The target is a helix-turn-helix domain-containing protein from Corynebacterium: MTRREARSVVWDALGKPGVLVLTVADMARVTGLSEKSVRRRVDAGEIRSSSEFDGKRIRIPIDEAVRYCMV

The starting design is a 93-residue minibinder: SLKKLGEEVAQLVIEASDQVYDEDASEETKKLYNKLRLHFVHFSDPEVQAHKNDKFVKRLKELKEEIEKLDNPLLIKLAKKLYDEVLEVRANN

In silico complex, binder last:
């Protein structure tokens, strides 16, 4: 599966075509993880997010979600 | 307008992601792209108002200058457009 194909799958799963930024809830839905598990993985640096700027706001780039789901 | 600039940046983010990963870009290029995409994501959050944070703007300018040293026209274009959008929003808000 190519990255473009995986991105389309993520958009379809979310029902948000073209979205570039995911919330914790979006990431949980795409990965099948709980929101708590997503937050834990963000805190651990396993999921890269905007929290690297302020430590609290979690916004996840679409291609980070794609990267994470393709593993 | 801000909407037009925002649409151009969003399209460039998609194109840059595809290029960086499809072409198996160098580790330096991947590192700088990763920093740039996180600046975009942080700026995109309306509750953050990143354009008002002098440190964020300074770091983005420095990142843009690092990216301008790469031989990667698409990533350079993205960095310049994102910085321009941040400055435009800062000047008007």
């Amino acid at each position: 599966m190519t990255r473009r194909e995986a991105r389309s799958v993520v958009w379809d799963a979310l029902g948000k075509p073209g979205v570039l930024v995911l919330t914790v809830a979006d990431m949980a839905r795409v990965t099948g993880l709980s929101e708590k598990s997503v937050r834990r993985r963000v805190d651990a640096g396993e999921i890269r997010s905007s929290s690297e700027f302020d430590g609290k706001r979690i916004r996840i780039p679409i291609d980070e979600a794609v990267r994470y789901c393709m593993v | 307008s801000l909407k037009k600039l925002g649409e151009e940046v969003a399209q460039l983010v998609i194109e840059a992601s595809d290029q960086v990963y499809d072409e198996d870009a160098s580790e330096e290029t991947k590192k700088l792209y990763n920093k740039l995409r996180l600046h975009f994501v942080h700026f995109s959050d309306p509750e953050v108002q990143a354009h008002k944070n002098d440190k964020f703007v300074k770091r983005l300018k420095e990142l843009k200058e690092e990216i301008e040293k790469l031989d990667n026209p698409l990533l350079i274009k993205l960095a310049k457009k994102l910085y321009d959008e941040v400055l435009e929003v800062r000047a008007n808000n």

The site on the target includes helical residues Arg3, Arg7, Phe53 and Asp63, and loop residues Leu20, Val21, Arg48, Arg57, Arg59 and Pro61. The binder meets it mainly with helices 1 and 2 and the loop after helix 2. All structures here are computed, and any gain, loss or preservation of binding is calculated rather than measured. Each step makes substitutions in the reference, the best binder so far, and is compared with it.

Problem: What do A10I and D22E in helix 1, with D45H in the loop, do to the starting design?

Solution: Predicted affinity falls sharply, and the variant cannot be placed reliably on the target. In the reference, binder Ala10 grazes target Leu20, binder Asp22 forms a salt bridge with target Arg4, and binder Asp45 pairs with target Arg57 and Arg59. Histidine would give up the loop's charge pairing, but this step cannot single out a cause.

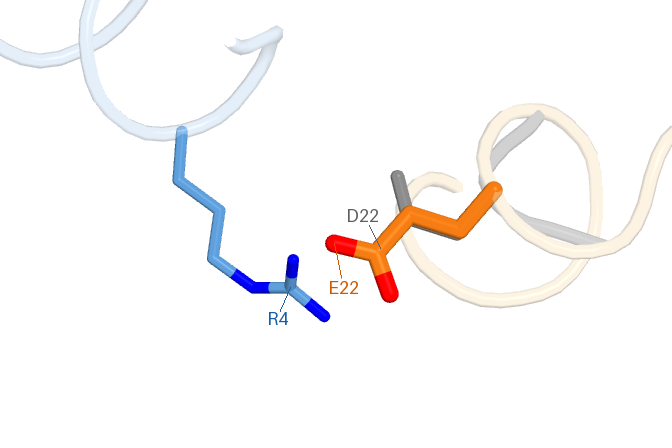
D22E near target Arg4, with the variant laid onto the earlier pose, the old side chain gray, the new one orange and the target's residues blue. In every panel, a dashed line is a polar contact in that particular model; the discussion ignores those that don't recur across predictions.

Problem: How does A10I fare alone?

Solution: It is strongly disfavored by the calculation, again with no dependable pose. This substitution is thus enough to explain the previous result. Binder Ala10 only brushes target Leu20, so a branched side chain may crowd that spot or disturb the binder's own packing.

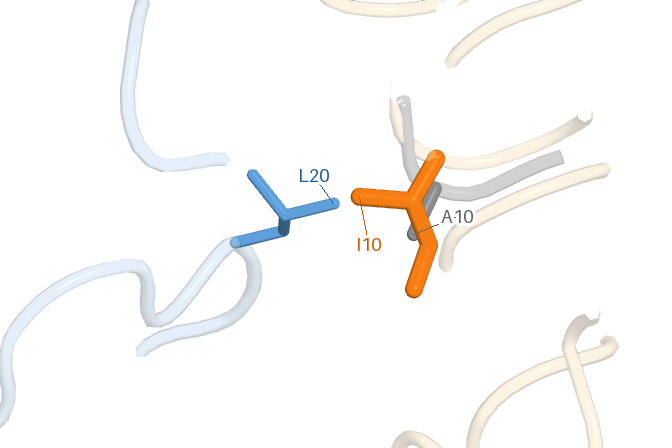
A10I beside target Leu20.

Problem: What follows from combining A10S, R37Q in helix 2 and V48Y in the loop?

Solution: Predicted binding is greatly improved, and this variant becomes the reference. Binder Ser10 stays small and just reaches target Leu20. Binder Arg37 had salt bridges to target Asp63 and Glu64; glutamine instead hydrogen-bonds to target Arg48 and Asp63, while still lying against Pro61. A neutral amide may suit a spot flanked by both charges.

Binder Val48 touched only target Arg57, whereas tyrosine also reaches target Ser50 and Asp54, and hydrogen-bonds to Ser50 and the Arg57 backbone. Elsewhere, binder Ser17 and the backbone of Asn34 gain hydrogen bonds to target Arg3 and Arg48, respectively. No single substitution can take the credit.

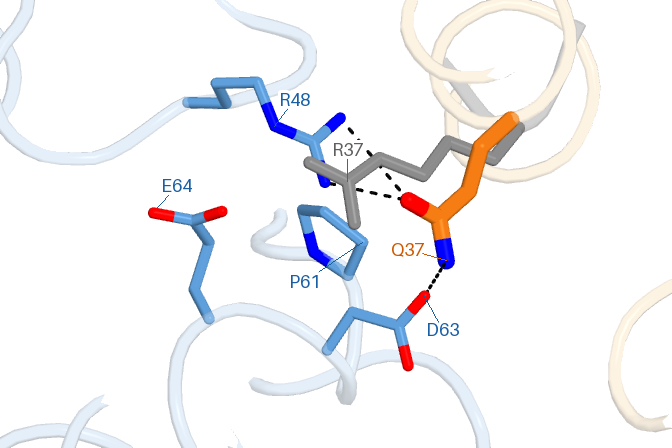
R37Q with target Arg48, Pro61, Asp63 and Glu64.

Problem: How does the complex respond to N34Y in helix 2 together with D45Y and Y48L?

Solution: The modelled interaction gets much weaker. Binder Tyr34 still touches target Arg48, but the backbone hydrogen bond is gone. Binder Tyr45 merely rests on target Arg59, where aspartate paired with both Arg57 and Arg59. Binder Leu48 keeps contact with target Arg57 but has no hydroxyl for hydrogen bonding. Trading polar interactions for plain contact probably suits this charged surface poorly.

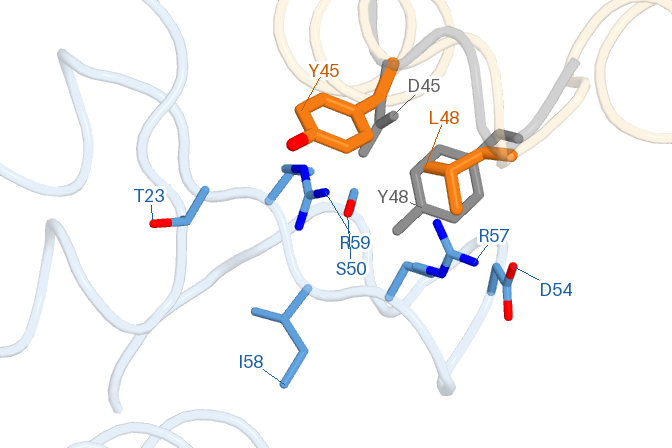
Y48L and D45Y with target Thr23, Ser50, Asp54, Arg57, Ile58 and Arg59.

Problem: What is the effect of D22E with Q37S and F43M, the latter two in helix 2?

Solution: Predicted affinity rises, and all three are carried forward. Binder Glu22 lies against target Arg3, as aspartate did, and binder position 43 has no lasting target contact before or after. Binder Ser37 keeps the hydrogen bond to target Arg48 but lets go of Pro61 and Asp63. Meanwhile, binder Asp18 gains a salt bridge to target Arg3, binder Tyr33 settles against target Asp63, and binder Tyr48 loses its bond to target Ser50. The smaller serine may let its neighbors fit better, though its share is not isolated.

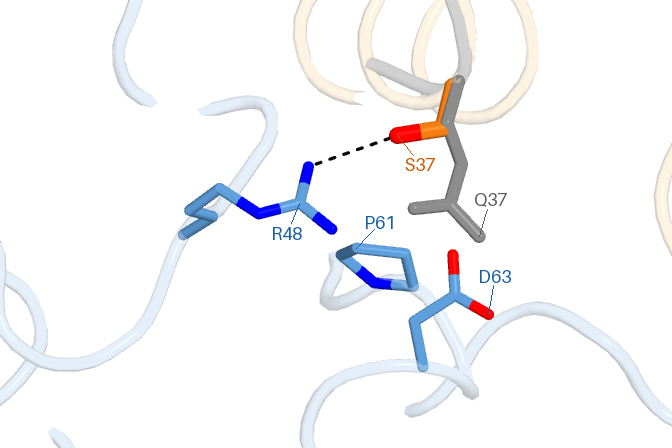
Q37S with target Arg48, Pro61 and Asp63.

Problem: What happens with S17H in helix 1, H39W in helix 2 and R59T in helix 3?

Solution: The set is predicted to destabilize the complex severely. Binder Ser17 hydrogen-bonded to target Arg3 and Asp63; histidine bonds to Arg7 and Asp63, and binder Asp18 shifts a salt bridge from target Arg3 to Arg4. Binder Trp39 touches target Phe53, as histidine did. Binder Thr59 loses the arginine's salt bridge to target Glu52 and its contact with Phe53. Crowding at position 17 and lost reach at position 59 are both plausible causes.

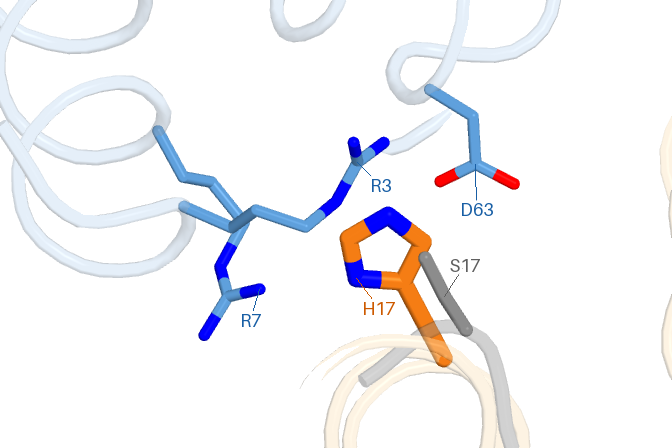
S17H with target Arg3, Arg7 and Asp63.

Problem: How do S37Y and L38I in helix 2 fare alongside R59Q?

Solution: Predicted binding is greatly reduced. Binder Tyr37 swaps the hydrogen bond to target Arg48 for bonds to the backbone of target Leu20 and Ile62. Binder Leu38 nestled among target Arg48, Ser49, Phe53 and Pro61, but isoleucine meets only Ser50. Binder Gln59 keeps target Phe53 and loses the salt bridge to Glu52. Binder Val41 and His42 now also touch target Ser50, suggesting that helix 2 has moved to a poorer seat.

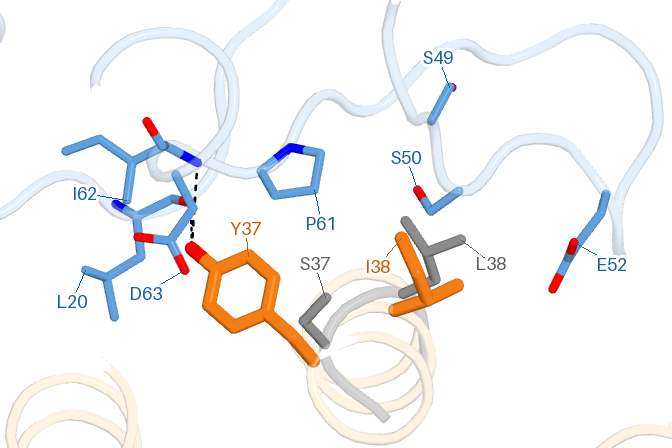
L38I and S37Y with target Leu20, Ser49, Ser50, Glu52, Pro61, Ile62 and Asp63.

Problem: What comes of L38F and F40Y in helix 2, plus Y48H?

Solution: The calculation disfavors them by a wide margin. Like isoleucine, phenylalanine at binder position 38 loses target Phe53 and Pro61, hinting that leucine's shape matters. Binder Phe40 made a nonpolar contact with target Leu20, which tyrosine abandons for a hydrogen bond to Asp63. Binder His48 still touches target Asp54, but loses the tyrosine's hydrogen bonds to Asp54 and the Arg57 backbone. The cost cannot be divided among them.

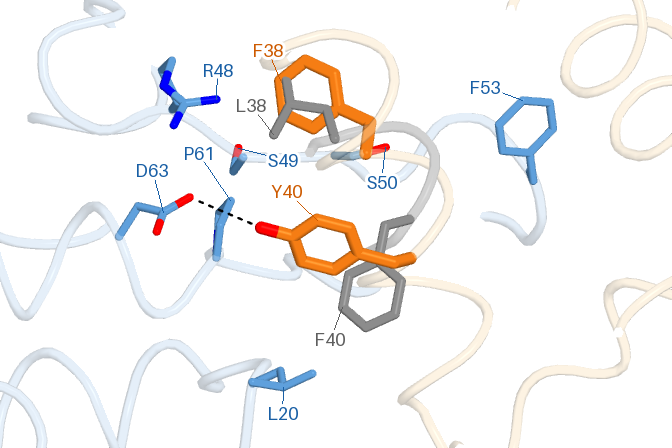
L38F and F40Y with target Leu20, Arg48, Ser49, Ser50, Phe53, Pro61 and Asp63.

Problem: What does Y21F in helix 1 do?

Solution: Predicted binding is essentially unchanged, so the reference keeps tyrosine. Either ring lies against target Arg3. Aromatic rings often pair well with arginine, and the hydroxyl apparently adds little.

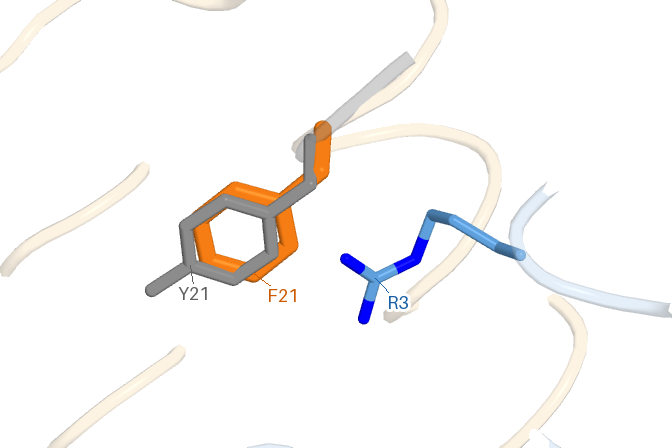
Y21F beside target Arg3.

Problem: What results from Y33Q in helix 2, R59K, and A91K in helix 4?

Solution: Predicted affinity drops steeply, and no reliable pose emerges. In the reference, binder Tyr33 both touches and hydrogen-bonds to target Asp63, binder Arg59 engages target Glu52 and Phase53's ring, and binder Ala91 makes no regular target contact. Glutamine lacks the tyrosine's ring, and lysine keeps arginine's charge without its flat end. Either could matter, but the contacts cannot settle it.

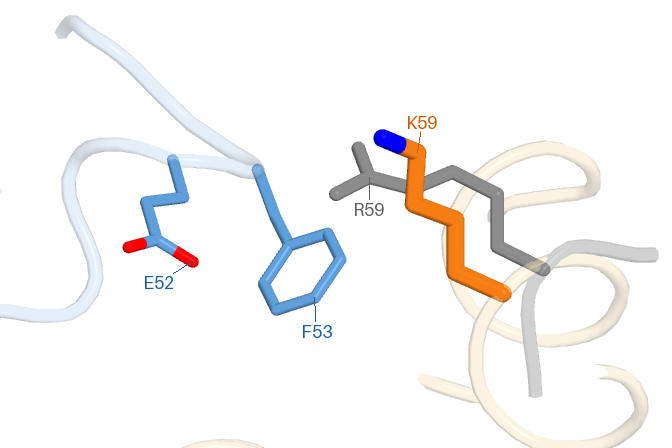
R59K with target Glu52 and Phe53.

Problem: What is the outcome of H42A in helix 2?

Solution: It is predicted to stabilize the complex, and it enters the reference. Alanine still touches target Phe53, so the histidine ring is not needed for that contact. Binder Asp45 now fits more closely against target Arg57 and Arg59, while binder Tyr48 loses its hold on Arg57. Removing bulk may relieve crowding beside target Phe53 and let the acidic loop settle.

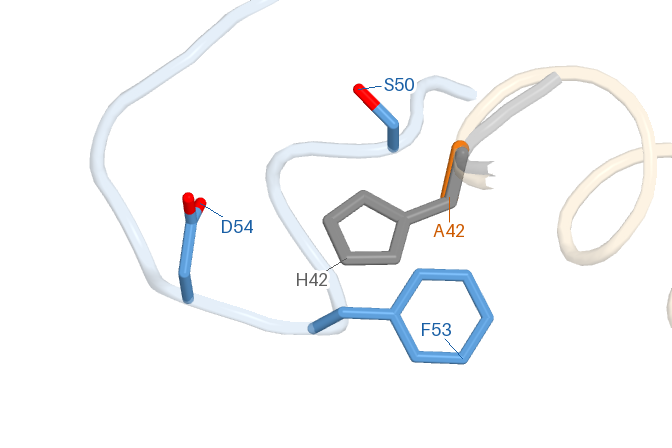
H42A with target Ser50, Phe53 and Asp54.

Problem: How do D18Q in helix 1, S44I in helix 2 and D45Q act together?

Solution: The modelled interaction weakens greatly. Binder Asp18 had salt bridges to target Arg3 and Arg7, whereas glutamine hardly reaches Arg7. Binder Gln45 hydrogen-bonds to target Arg59 but forfeits the salt bridges to it and to Arg57. Binder position 44 only skims target Val21 either way. Neutralizing acids that face arginines is the likely cost.

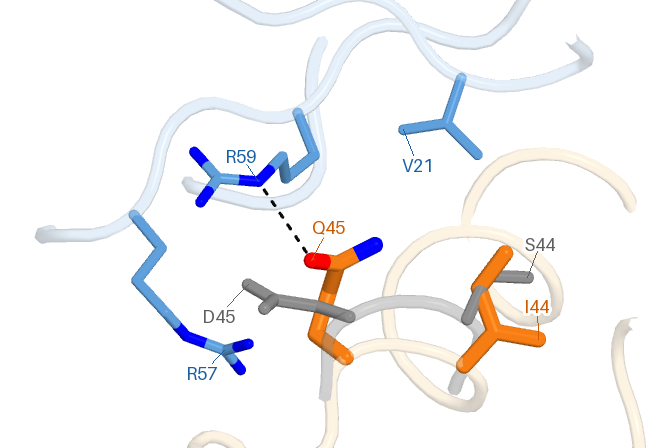
D45Q and S44I with target Val21, Arg57 and Arg59.

Problem: What does Y21F do now that the reference carries Ala42?

Solution: Predicted affinity holds about level, and tyrosine stays. The binder's ring again rests on target Arg3 with or without its hydroxyl.

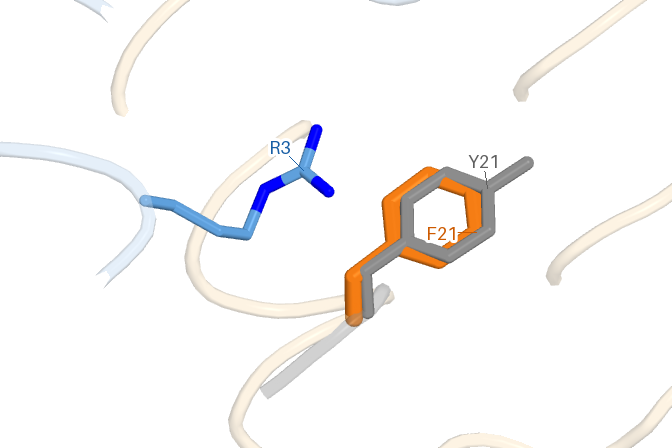
Y21F next to target Arg3.

Problem: What is predicted for D18E, E47D in the loop, and R59Y?

Solution: Predicted binding is much reduced. Binder Glu18 pairs with target Arg4 and Arg7 rather than Arg3 and Arg7, and binder Ser17 loses its hydrogen bond to target Arg3. Shortening binder Glu47 keeps contact with target Arg57 but breaks the salt bridge. Binder Tyr59 loses the arginine's contact with target Phe53. Both acids keep their charge, so length may matter too, although R59Y could also be responsible.

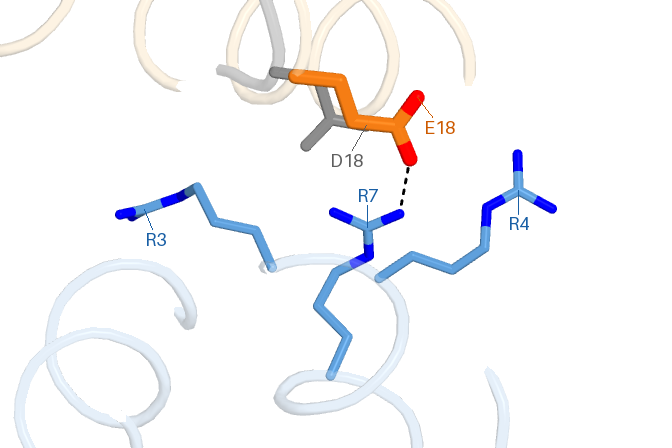
D18E with target Arg3, Arg4 and Arg7.

Problem: How does the binder fare with S10L, D18W and the loop substitution N53L?

Solution: Predicted affinity falls a long way, with no trustworthy pose. Binder Ser10 and Asn53 only graze target Leu20 and Phe53, respectively, in the reference. Leucine at position 10 may pose the same size problem as isoleucine, and tryptophan cannot reproduce the salt bridges from binder Asp18 to target Arg3 and Arg7.

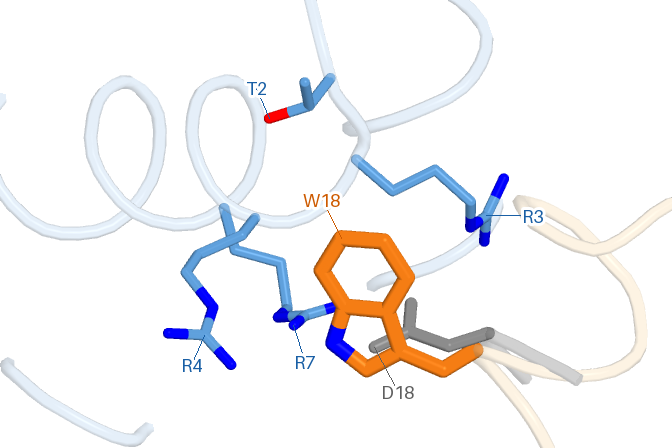
D18W with target Thr2, Arg3, Arg4 and Arg7, the variant laid onto the earlier pose.

Problem: What does D18Q do by itself?

Solution: The modelled interaction gets weaker. Binder Gln18 touches target Arg7 but has no salt bridge to it or to Arg3, and binder Ser17 loses its bond to target Arg3. This supports a role for the aspartate's charge. The loss is smaller than when S44I and D45Q are included, so that pair probably adds a cost of its own.

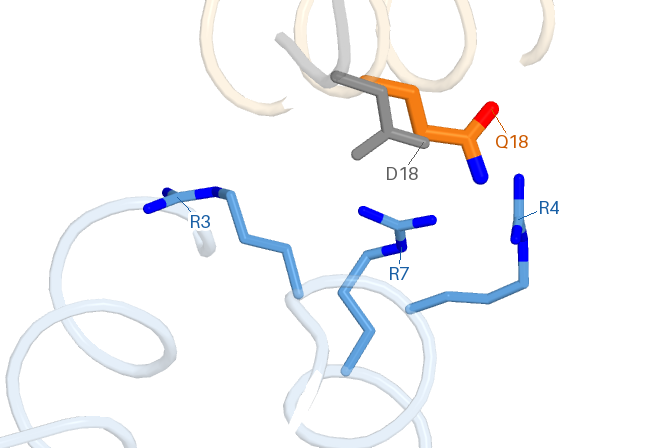
D18Q with target Arg3, Arg4 and Arg7.

The best design overall carries A10S, D22E, R37S, H42A, F43M and V48Y. Its predicted binding is far better than that of the start, and its interface is modelled with confidence.

Its sequence is: SLKKLGEEVSQLVIEASDQVYEEDASEETKKLYNKLSLHFVAMSDPEYQAHKNDKFVKRLKELKEEIEKLDNPLLIKLAKKLYDEVLEVRANN

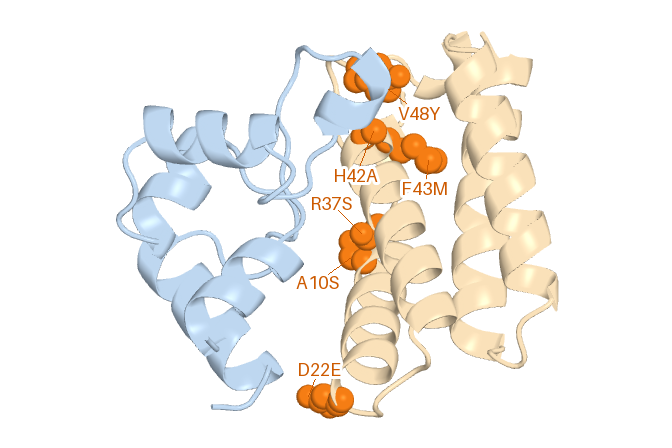
The final complex, with the target pale blue, the binder pale orange and side chains that differ from the start as orange spheres.

Against this target, the predictions favor acids facing the arginines: binder Asp18 for target Arg3 and Arg7, and binder Asp45 and Glu47 for target Arg57, with Asp45 also reaching Arg59. Binder Ser17 and Tyr33 hydrogen-bond to target Asp63, and binder Asn34 and Ser37 to target Arg48. Nonpolar contact comes from binder Leu38 and Val41 around target Pro61, and from binder Val13, Ile14 and Phe40 at target Leu20. The calculations also favor small side chains at binder positions 10 and 42, accept tyrosine or phenylalanine at 21, and retain tyrosine at 48 and arginine at 59.

On single substitutions, the predictions argue against isoleucine at binder position 10 and against neutralizing Asp18. They also disfavor enlarging binder Ser17 or Ser37 to a ring, and replacing Leu38, Asp45, Tyr48 or Arg59, though that evidence comes only from combined substitutions.